# Side-chain preferences of a minibinder against a MerR-type domain

The surface covered by the binder was largely helical, with exposed leucine and tyrosine side chains set among numerous arginines and flanked by loops offering backbone and hydroxyl groups for hydrogen bonding. It belonged to an HTH merR-type domain-containing protein from Actinomycetes.

Target sequence: MLLDTVGRSSVEGRAGVLIGELAERTGTSERLLRYYERMGLLSPQRRPNGYRFYDRCAEESVVRIRALLAAGLPTRVIRQVLPCTAENASVLPCPGVLDALRGQLSALDERSARIASARETLVRTIAAAEGALASADPASAAMRERAQEPA

Starting minibinder, 90 residues: SPEEKELDELFYEVLGYLEFLPGSDLADELQQALLEAFDAADNGKAEEKALKKVEAVVAMMAKYGGKYKKEIKIAKKVIKLSRKLIKEAQ

In silico complex, binder last:
Amino acid sequence: MLLDTVGRSSVEGRAGVLIGELAERTGTSERLLRYYERMGLLSPQRRPNGYRFYDRCAEESVVRIRALLAAGLPTRVIRQVLPCTAENASVLPCPGVLDALRGQLSALDERSARIASARETLVRTIAAAEGALASADPASAAMRERAQEPA
Amino acid sequence: SPEEKELDELFYEVLGYLEFLPGSDLADELQQALLEAFDAADNGKAEEKALKKVEAVVAMMAKYGGKYKKEIKIAKKVIKLSRKLIKEAQ
Repeated sequence: MLLDTVGRSSVEGRAGVLIGELAERTGTSERLLRYYERMGLLSPQRRPNGYRFYDRCAEESVVRIRALLAAGLPTRVIRQVLPCTAENASVLPCPGVLDALRGQLSALDERSARIASARETLVRTIAAAEGALASADPASAAMRERAQEPA
Repeated sequence: SPEEKELDELFYEVLGYLEFLPGSDLADELQQALLEAFDAADNGKAEEKALKKVEAVVAMMAKYGGKYKKEIKIAKKVIKLSRKLIKEAQ
């Protein structure tokens, strides 16, 4: 009954999952999840049967760790900010962490500007190619030929 | 597989060393590239892309004499074994 859903559903807020389902839900390899655990970034609970059990807090931590890694932050910085971002707001980051966060934000802003510029270039290039194709189109050639017909 | 277990232990070893090198931009860059490679397991294109980043950082680290000797040695083993496994999976 509910036992069938205990290891598979955290939607209801009553059960956790095994590592395989956590990996699927978070898009994170089981390998990397075990590394997070080894480094103290992820804390599973142990059931009497010895299996590691991951609750909703663990899932939220993995999502958060991945977002911070995608933002380019090293794990030493992530370790210090995880309590500040969700799980324990009473823990303040060490001096210099804010500077590291601000530096990374500036780097992301520069990257974002470069991507935007590249996108604009591609839009113009596509428009030019579409214009060239329209000039070569048989319908366009037929219209040009009709425009040259004597009255 | 025995080679996949060996690769995991090499990742754990080098990532462990990097946790004890605070405030080093190159160590942070190497960590990022290695974690990206570790997460890209079973995706050979993504893994190779990350390994190229690992190589670039290792080359920069090598310019600092023996300061990063252990990290470079293990990272090179990671690259070699990872590429072997990528090739065998194709």

The binder met this surface mainly through its first two helices. All structures and outcomes were computed rather than measured, each effect being judged by comparing predicted interfaces. Every mutant was made from, and compared with, the best design up to that point, called the template.

## D39→Q

For the binder carrying D39→Q, predicted association with the target was on par with the template. In helix 2, D39 had formed a salt bridge with target R66, rested against L32 and hydrogen-bonded to S29. Glutamine kept a bond to the target's S29 backbone, added one to the G27 backbone and lay against T28. These loop contacts may have offset the lost charge pair. The mutation was not retained.

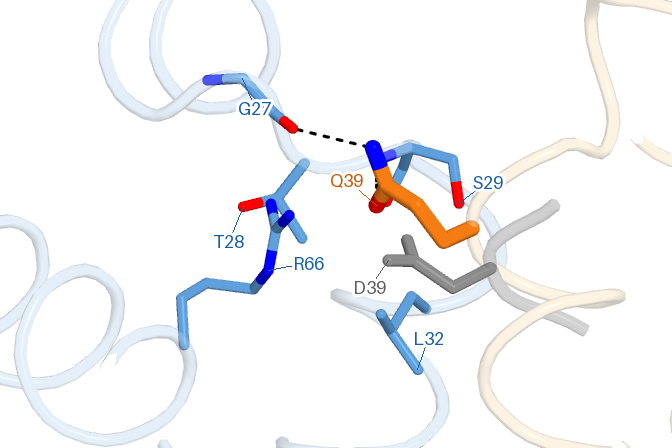
Binder D39→Q, with the old side chain in gray, the new one in orange, and target G27, T28, S29, L32 and R66 in blue. Here and below, any dashes link polar atoms that lie close in one sampled model; only those that persist from model to model count as bonds in the text.

## F38→H

F38→H was predicted to make the design a far looser binder than the template. The phenyl ring, on helix 2, had nestled against target R31, L32 and Y35, whereas the mutant could not be placed reliably. Histidine is smaller and more polar, and probably suited this largely nonpolar patch poorly.

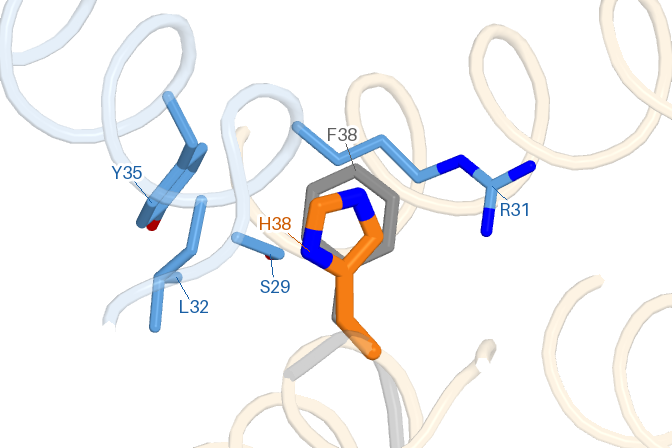
Binder F38→H, laid onto the earlier design's pose, with target S29, R31, L32 and Y35.

## Y12→A

With Y12→A, computed binding came out weaker than for the template. Y12, in helix 1, had lain against target Y35 and R38. No dependable arrangement emerged for the mutant, but a methyl group would presumably have fallen short of the surface that the ring covered.

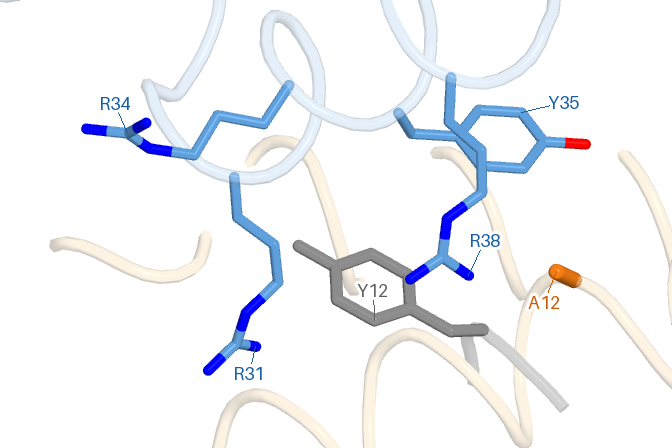
Binder Y12→A with target R31, R34, Y35 and R38.

## D39→R

Modelled association of the D39→R mutant was strongly disfavored relative to the template, and its binding geometry was uncertain. The mutation put a long, positive side chain where aspartate had paired with target R66 and bonded to S29. Charge repulsion and crowding were both plausible causes.

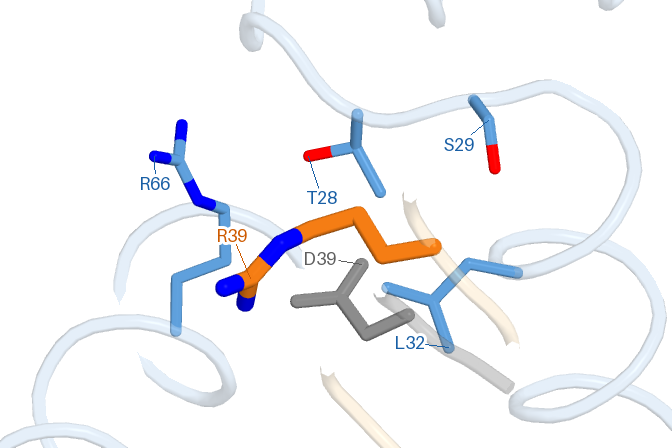
Binder D39→R with target T28, S29, L32 and R66.

## Y12→F

Y12→F was predicted to leave the binder neither tighter nor looser than the template, so tyrosine stayed. Phenylalanine preserved the packing against target Y35 and R38. Read alongside the alanine mutant, this suggested that the ring mattered and the hydroxyl was dispensable.

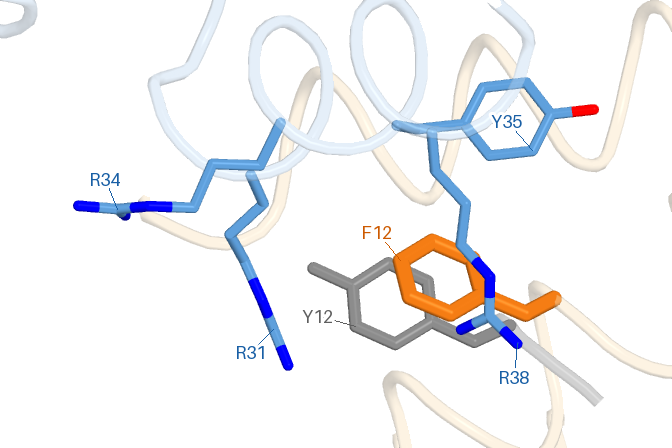
Binder Y12→F with target R31, R34, Y35 and R38.

## D39→Y

With D39→Y, predicted binding came out much weaker than for the template. Aspartate had fitted among target S29, L32 and R66, but the tyrosine mutant had no well-defined placement. Since neutral glutamine was tolerated, loss of charge alone was an unlikely explanation, and the bulky, rigid ring probably fitted poorly beside the target loop.

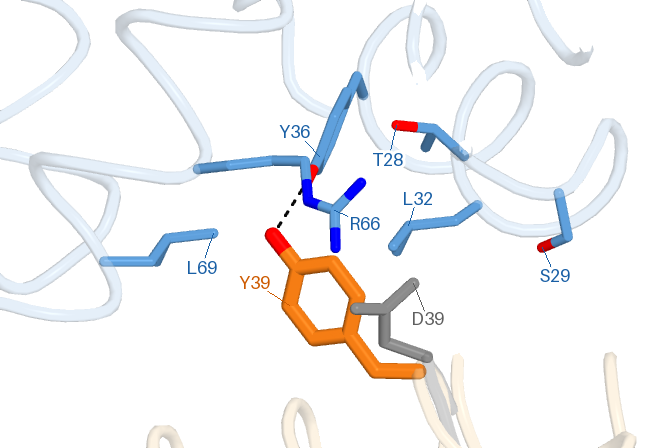
Binder D39→Y with target T28, S29, L32, Y36, R66 and L69.

## E19→I

For the binder carrying E19→I, computed association was heavily disfavored relative to the template. From helix 1, E19 had touched target M39, hydrogen-bonded to T75 and formed a salt bridge with R79. The mutant complex was not modelled with confidence, perhaps because an isoleucine side chain can supply neither polar interaction.

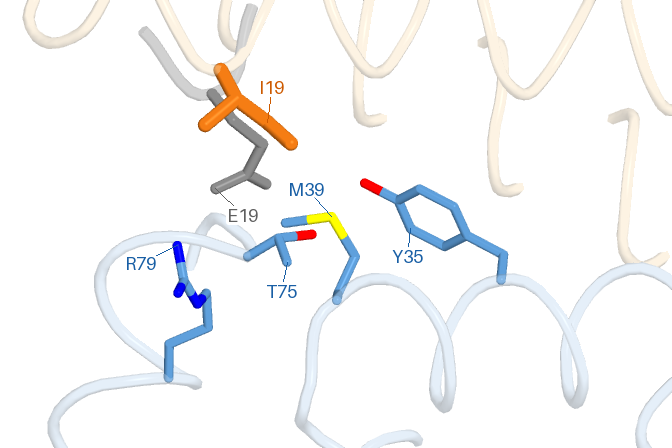
Binder E19→I with target Y35, M39, T75 and R79.

## E19→G

E19→G gave a looser binder than the template in the prediction, again without a trustworthy pose. Glycine removed the side chain that had reached target M39, T75 and R79, and it also tends to destabilize helices. The penalty was nevertheless smaller than for isoleucine, suggesting that a gap here cost less than a misplaced hydrophobic group.

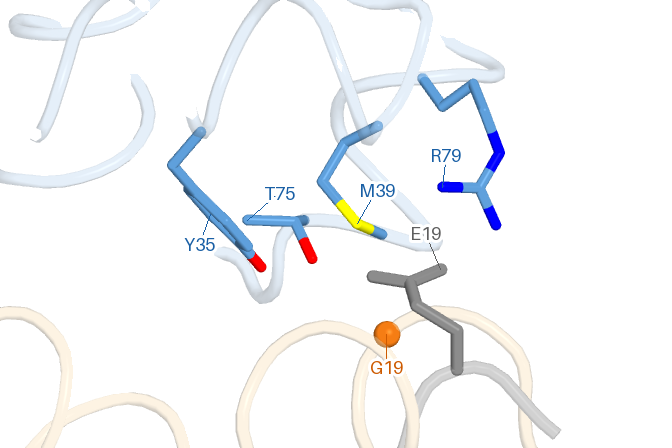
Binder E19→G with target Y35, M39, T75 and R79.

## A41→S

With A41→S, modelled binding came out stronger than for the template, and this mutant became the new template. The residue sat in the loop after helix 2 and leaned on target R31 both before and after, so the contacts did not explain the gain. A hydroxyl may simply have suited the charged surroundings better.

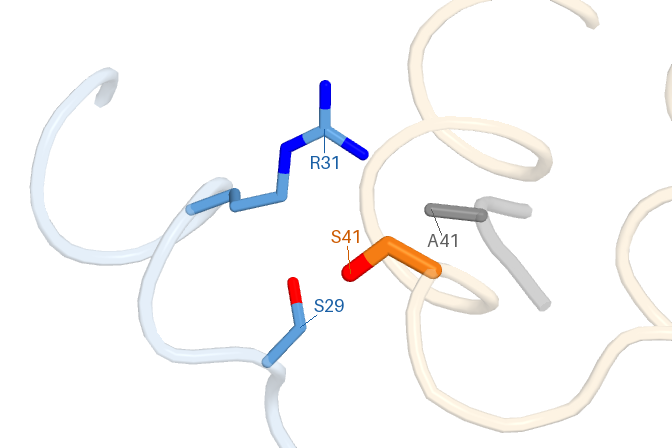
Binder A41→S with target S29 and R31.

## S41→R

Predicted association of the S41→R mutant was level with the template, which kept its serine. Arginine still lay against target R31 but brought a like charge close to it. Meanwhile, R31 gained a hydrogen bond to the backbone of binder F38 and a salt bridge with binder D42, which may have balanced the repulsion.

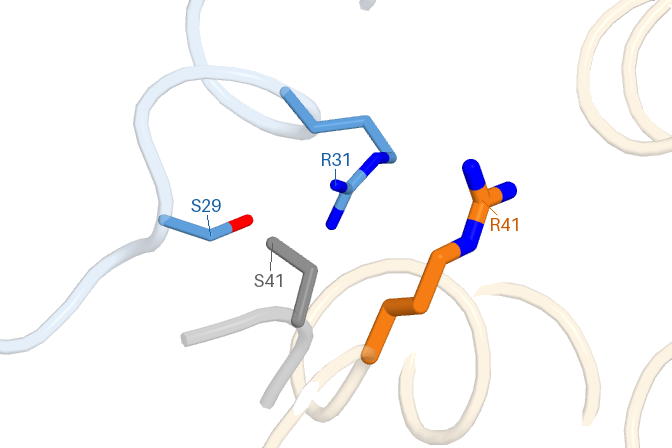
Binder S41→R with target S29 and R31.

## F38→E

F38→E was predicted to yield a much looser binder than the template. Phenylalanine had covered target R31, L32 and Y35 while its backbone bonded to S29, and the mutant found no convincing fit. As with histidine, burying a polar group there was probably costly, even with an arginine nearby.

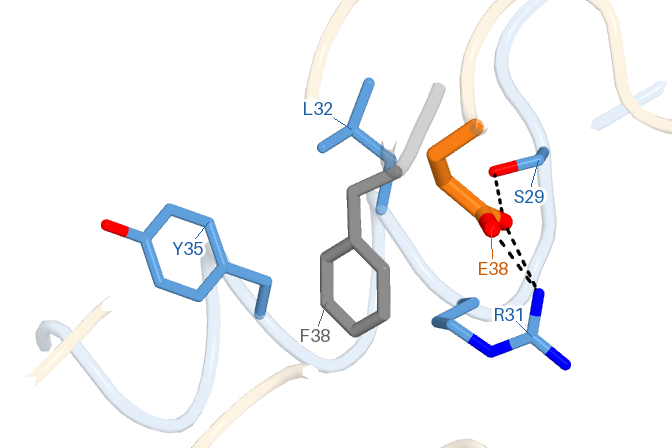
Binder F38→E with target S29, R31, L32 and Y35.

## L21→Y

With L21→Y, computed binding came out about equal to that of the template, and leucine was kept. In the loop between the binder's first two helices, either residue only grazed target R76, so the position appeared peripheral.

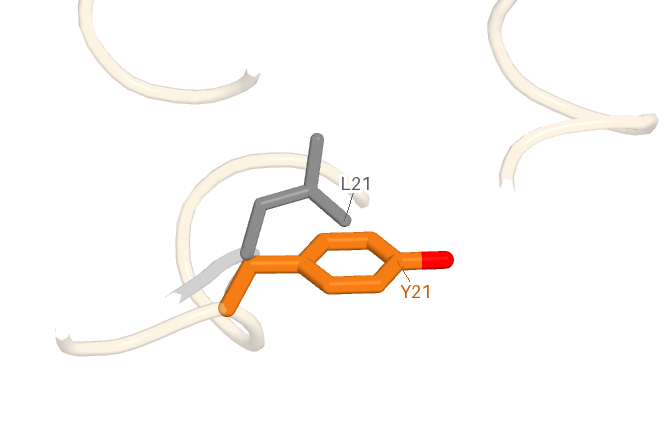
Binder L21→Y, with no target residue close enough to be drawn.

## E19→F

For the binder carrying E19→F, modelled association was strongly disfavored relative to the template, and its position on the target was unresolved. A phenyl ring could not reproduce glutamate's hydrogen bond to target T75 or its salt bridge with R79. The result echoed isoleucine, implying that hydrophobic bulk was unwelcome despite the neighboring target M39.

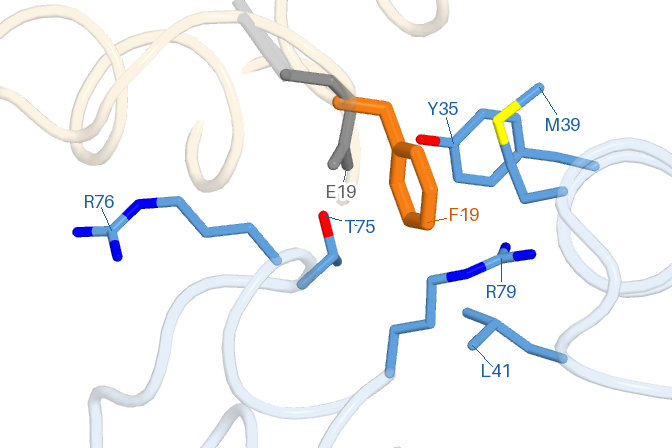
Binder E19→F with target Y35, M39, L41, T75, R76 and R79.

## F38→M

F38→M was predicted to make a tighter binder than the template, and was carried forward with A41→S. Methionine preserved the packing against target R31, L32 and Y35 and the backbone bond to S29. Elsewhere, binder D8 gained a salt bridge with target R34, and binder F11 met target R31. In exchange, binder E19, D28 and Q32 lost contact with target M39, P74 and the L73 backbone, respectively. A flexible but still nonpolar side chain may have let the helices settle differently.

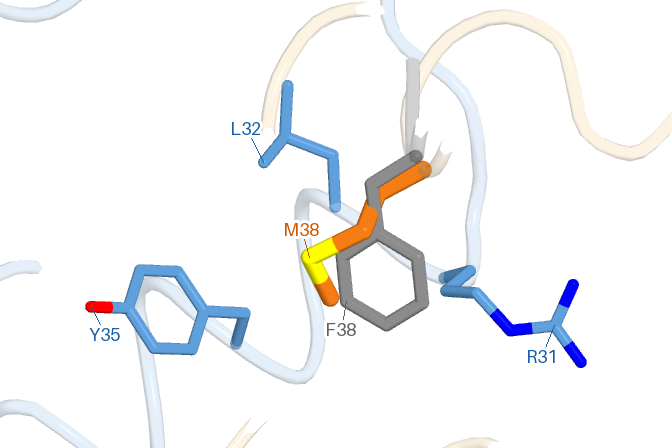
Binder F38→M with target R31, L32 and Y35.

## D8→I

With D8→I, predicted binding came out far weaker than for the template. D8, in helix 1, had formed salt bridges with target R31 and R34, whereas isoleucine scarcely reached R31. Binder L7 and F11 also lost their packing against that arginine, suggesting that the charge pairing had held the neighboring nonpolar contacts in place.

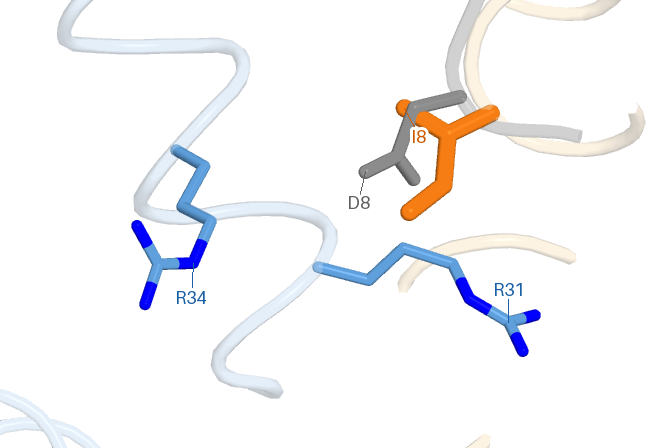
Binder D8→I with target R31 and R34.

## D39→Q alongside M38 and S41

When D39→Q was introduced into the template bearing M38 and S41, computed association was favored over that template, and the mutation was adopted. Aspartate's salt bridge with target R66 and contact with L32 gave way to packing against T28 and R66. Glutamine also kept the bond to the target's S29 backbone and added one to that of G27. The same mutation had earlier made little difference, without the R66 packing, so its value probably depended on how the surrounding interface was seated.

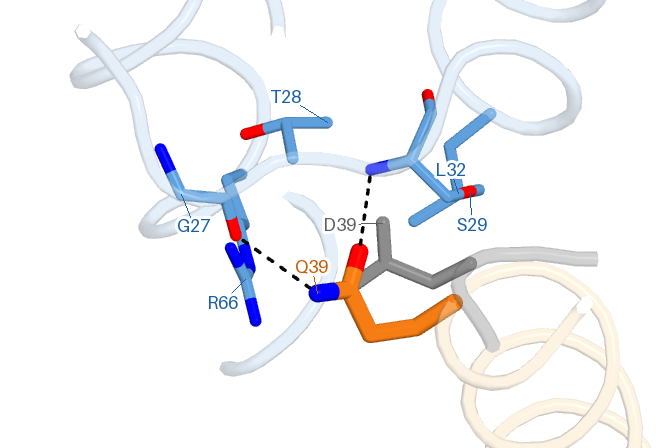
Binder D39→Q with target G27, T28, S29, L32 and R66.

## D25→Y

D25→Y left the binder neither tighter nor looser than the template in the prediction, and was not kept. On helix 2, D25 had formed salt bridges with target R111 and R114, while tyrosine rested against R111. Either the ring compensated for them, or these charge pairs had contributed little.

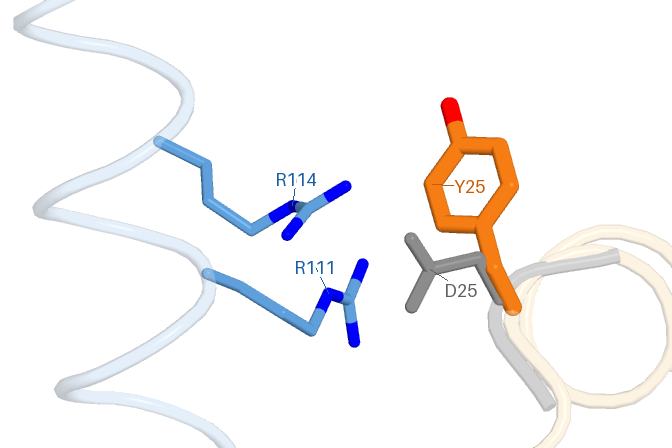
Binder D25→Y with target R111 and R114.

## Y12→F alongside M38, Q39 and S41

With Y12→F, modelled binding again came out about equal to that of the template, and tyrosine remained. Phenylalanine maintained contact with target Y35 and R38 and also reached R34, without evident benefit. The hydroxyl seemed unnecessary in this setting too.

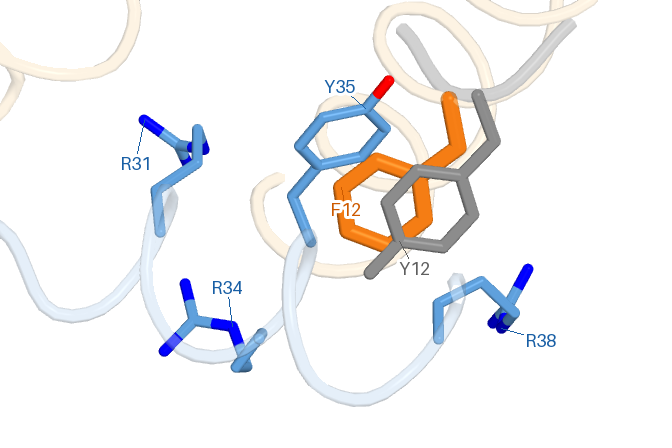
Binder Y12→F with target R31, R34, Y35 and R38.

## The design combining F38→M, D39→Q and A41→S

The best design of the series carried F38→M, D39→Q and A41→S. Its predicted binding ranked far above that of the starting design, and its interface was modelled with confidence.

Final sequence: SPEEKELDELFYEVLGYLEFLPGSDLADELQQALLEAMQASDNGKAEEKALKKVEAVVAMMAKYGGKYKKEIKIAKKVIKLSRKLIKEAQ

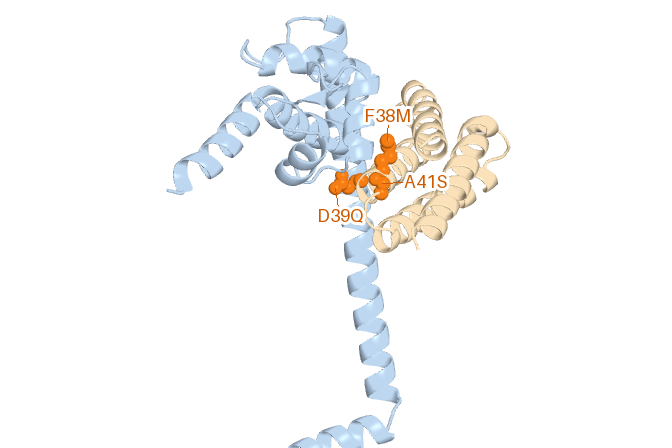
The whole final complex, with the target in pale blue, the binder in pale orange and the side chains that differ from the start as orange spheres.

Taken together, the predictions favored a binder with a nonpolar residue at position 38, methionine over phenylalanine, against target R31, L32 and Y35, and an aromatic ring at position 12 against target Y35 and R38. Around this packing, they favored aspartate at binder position 8 to pair with target R31 and R34, and glutamate at position 19 to hydrogen-bond with target T75. Binder position 39 was best served by a moderately sized hydrogen-bonding side chain, with glutamine preferred once M38 and S41 were present. At position 41, serine ranked above alanine and level with arginine, while positions 21 and 25 accepted tyrosine without gain.

The choices predicted to weaken binding, and thus best avoided in the binder, were polar or charged residues at 38, hydrophobic replacements for the acids at 8 and 19, truncation at 12 or 19, and large residues such as arginine or tyrosine at 39.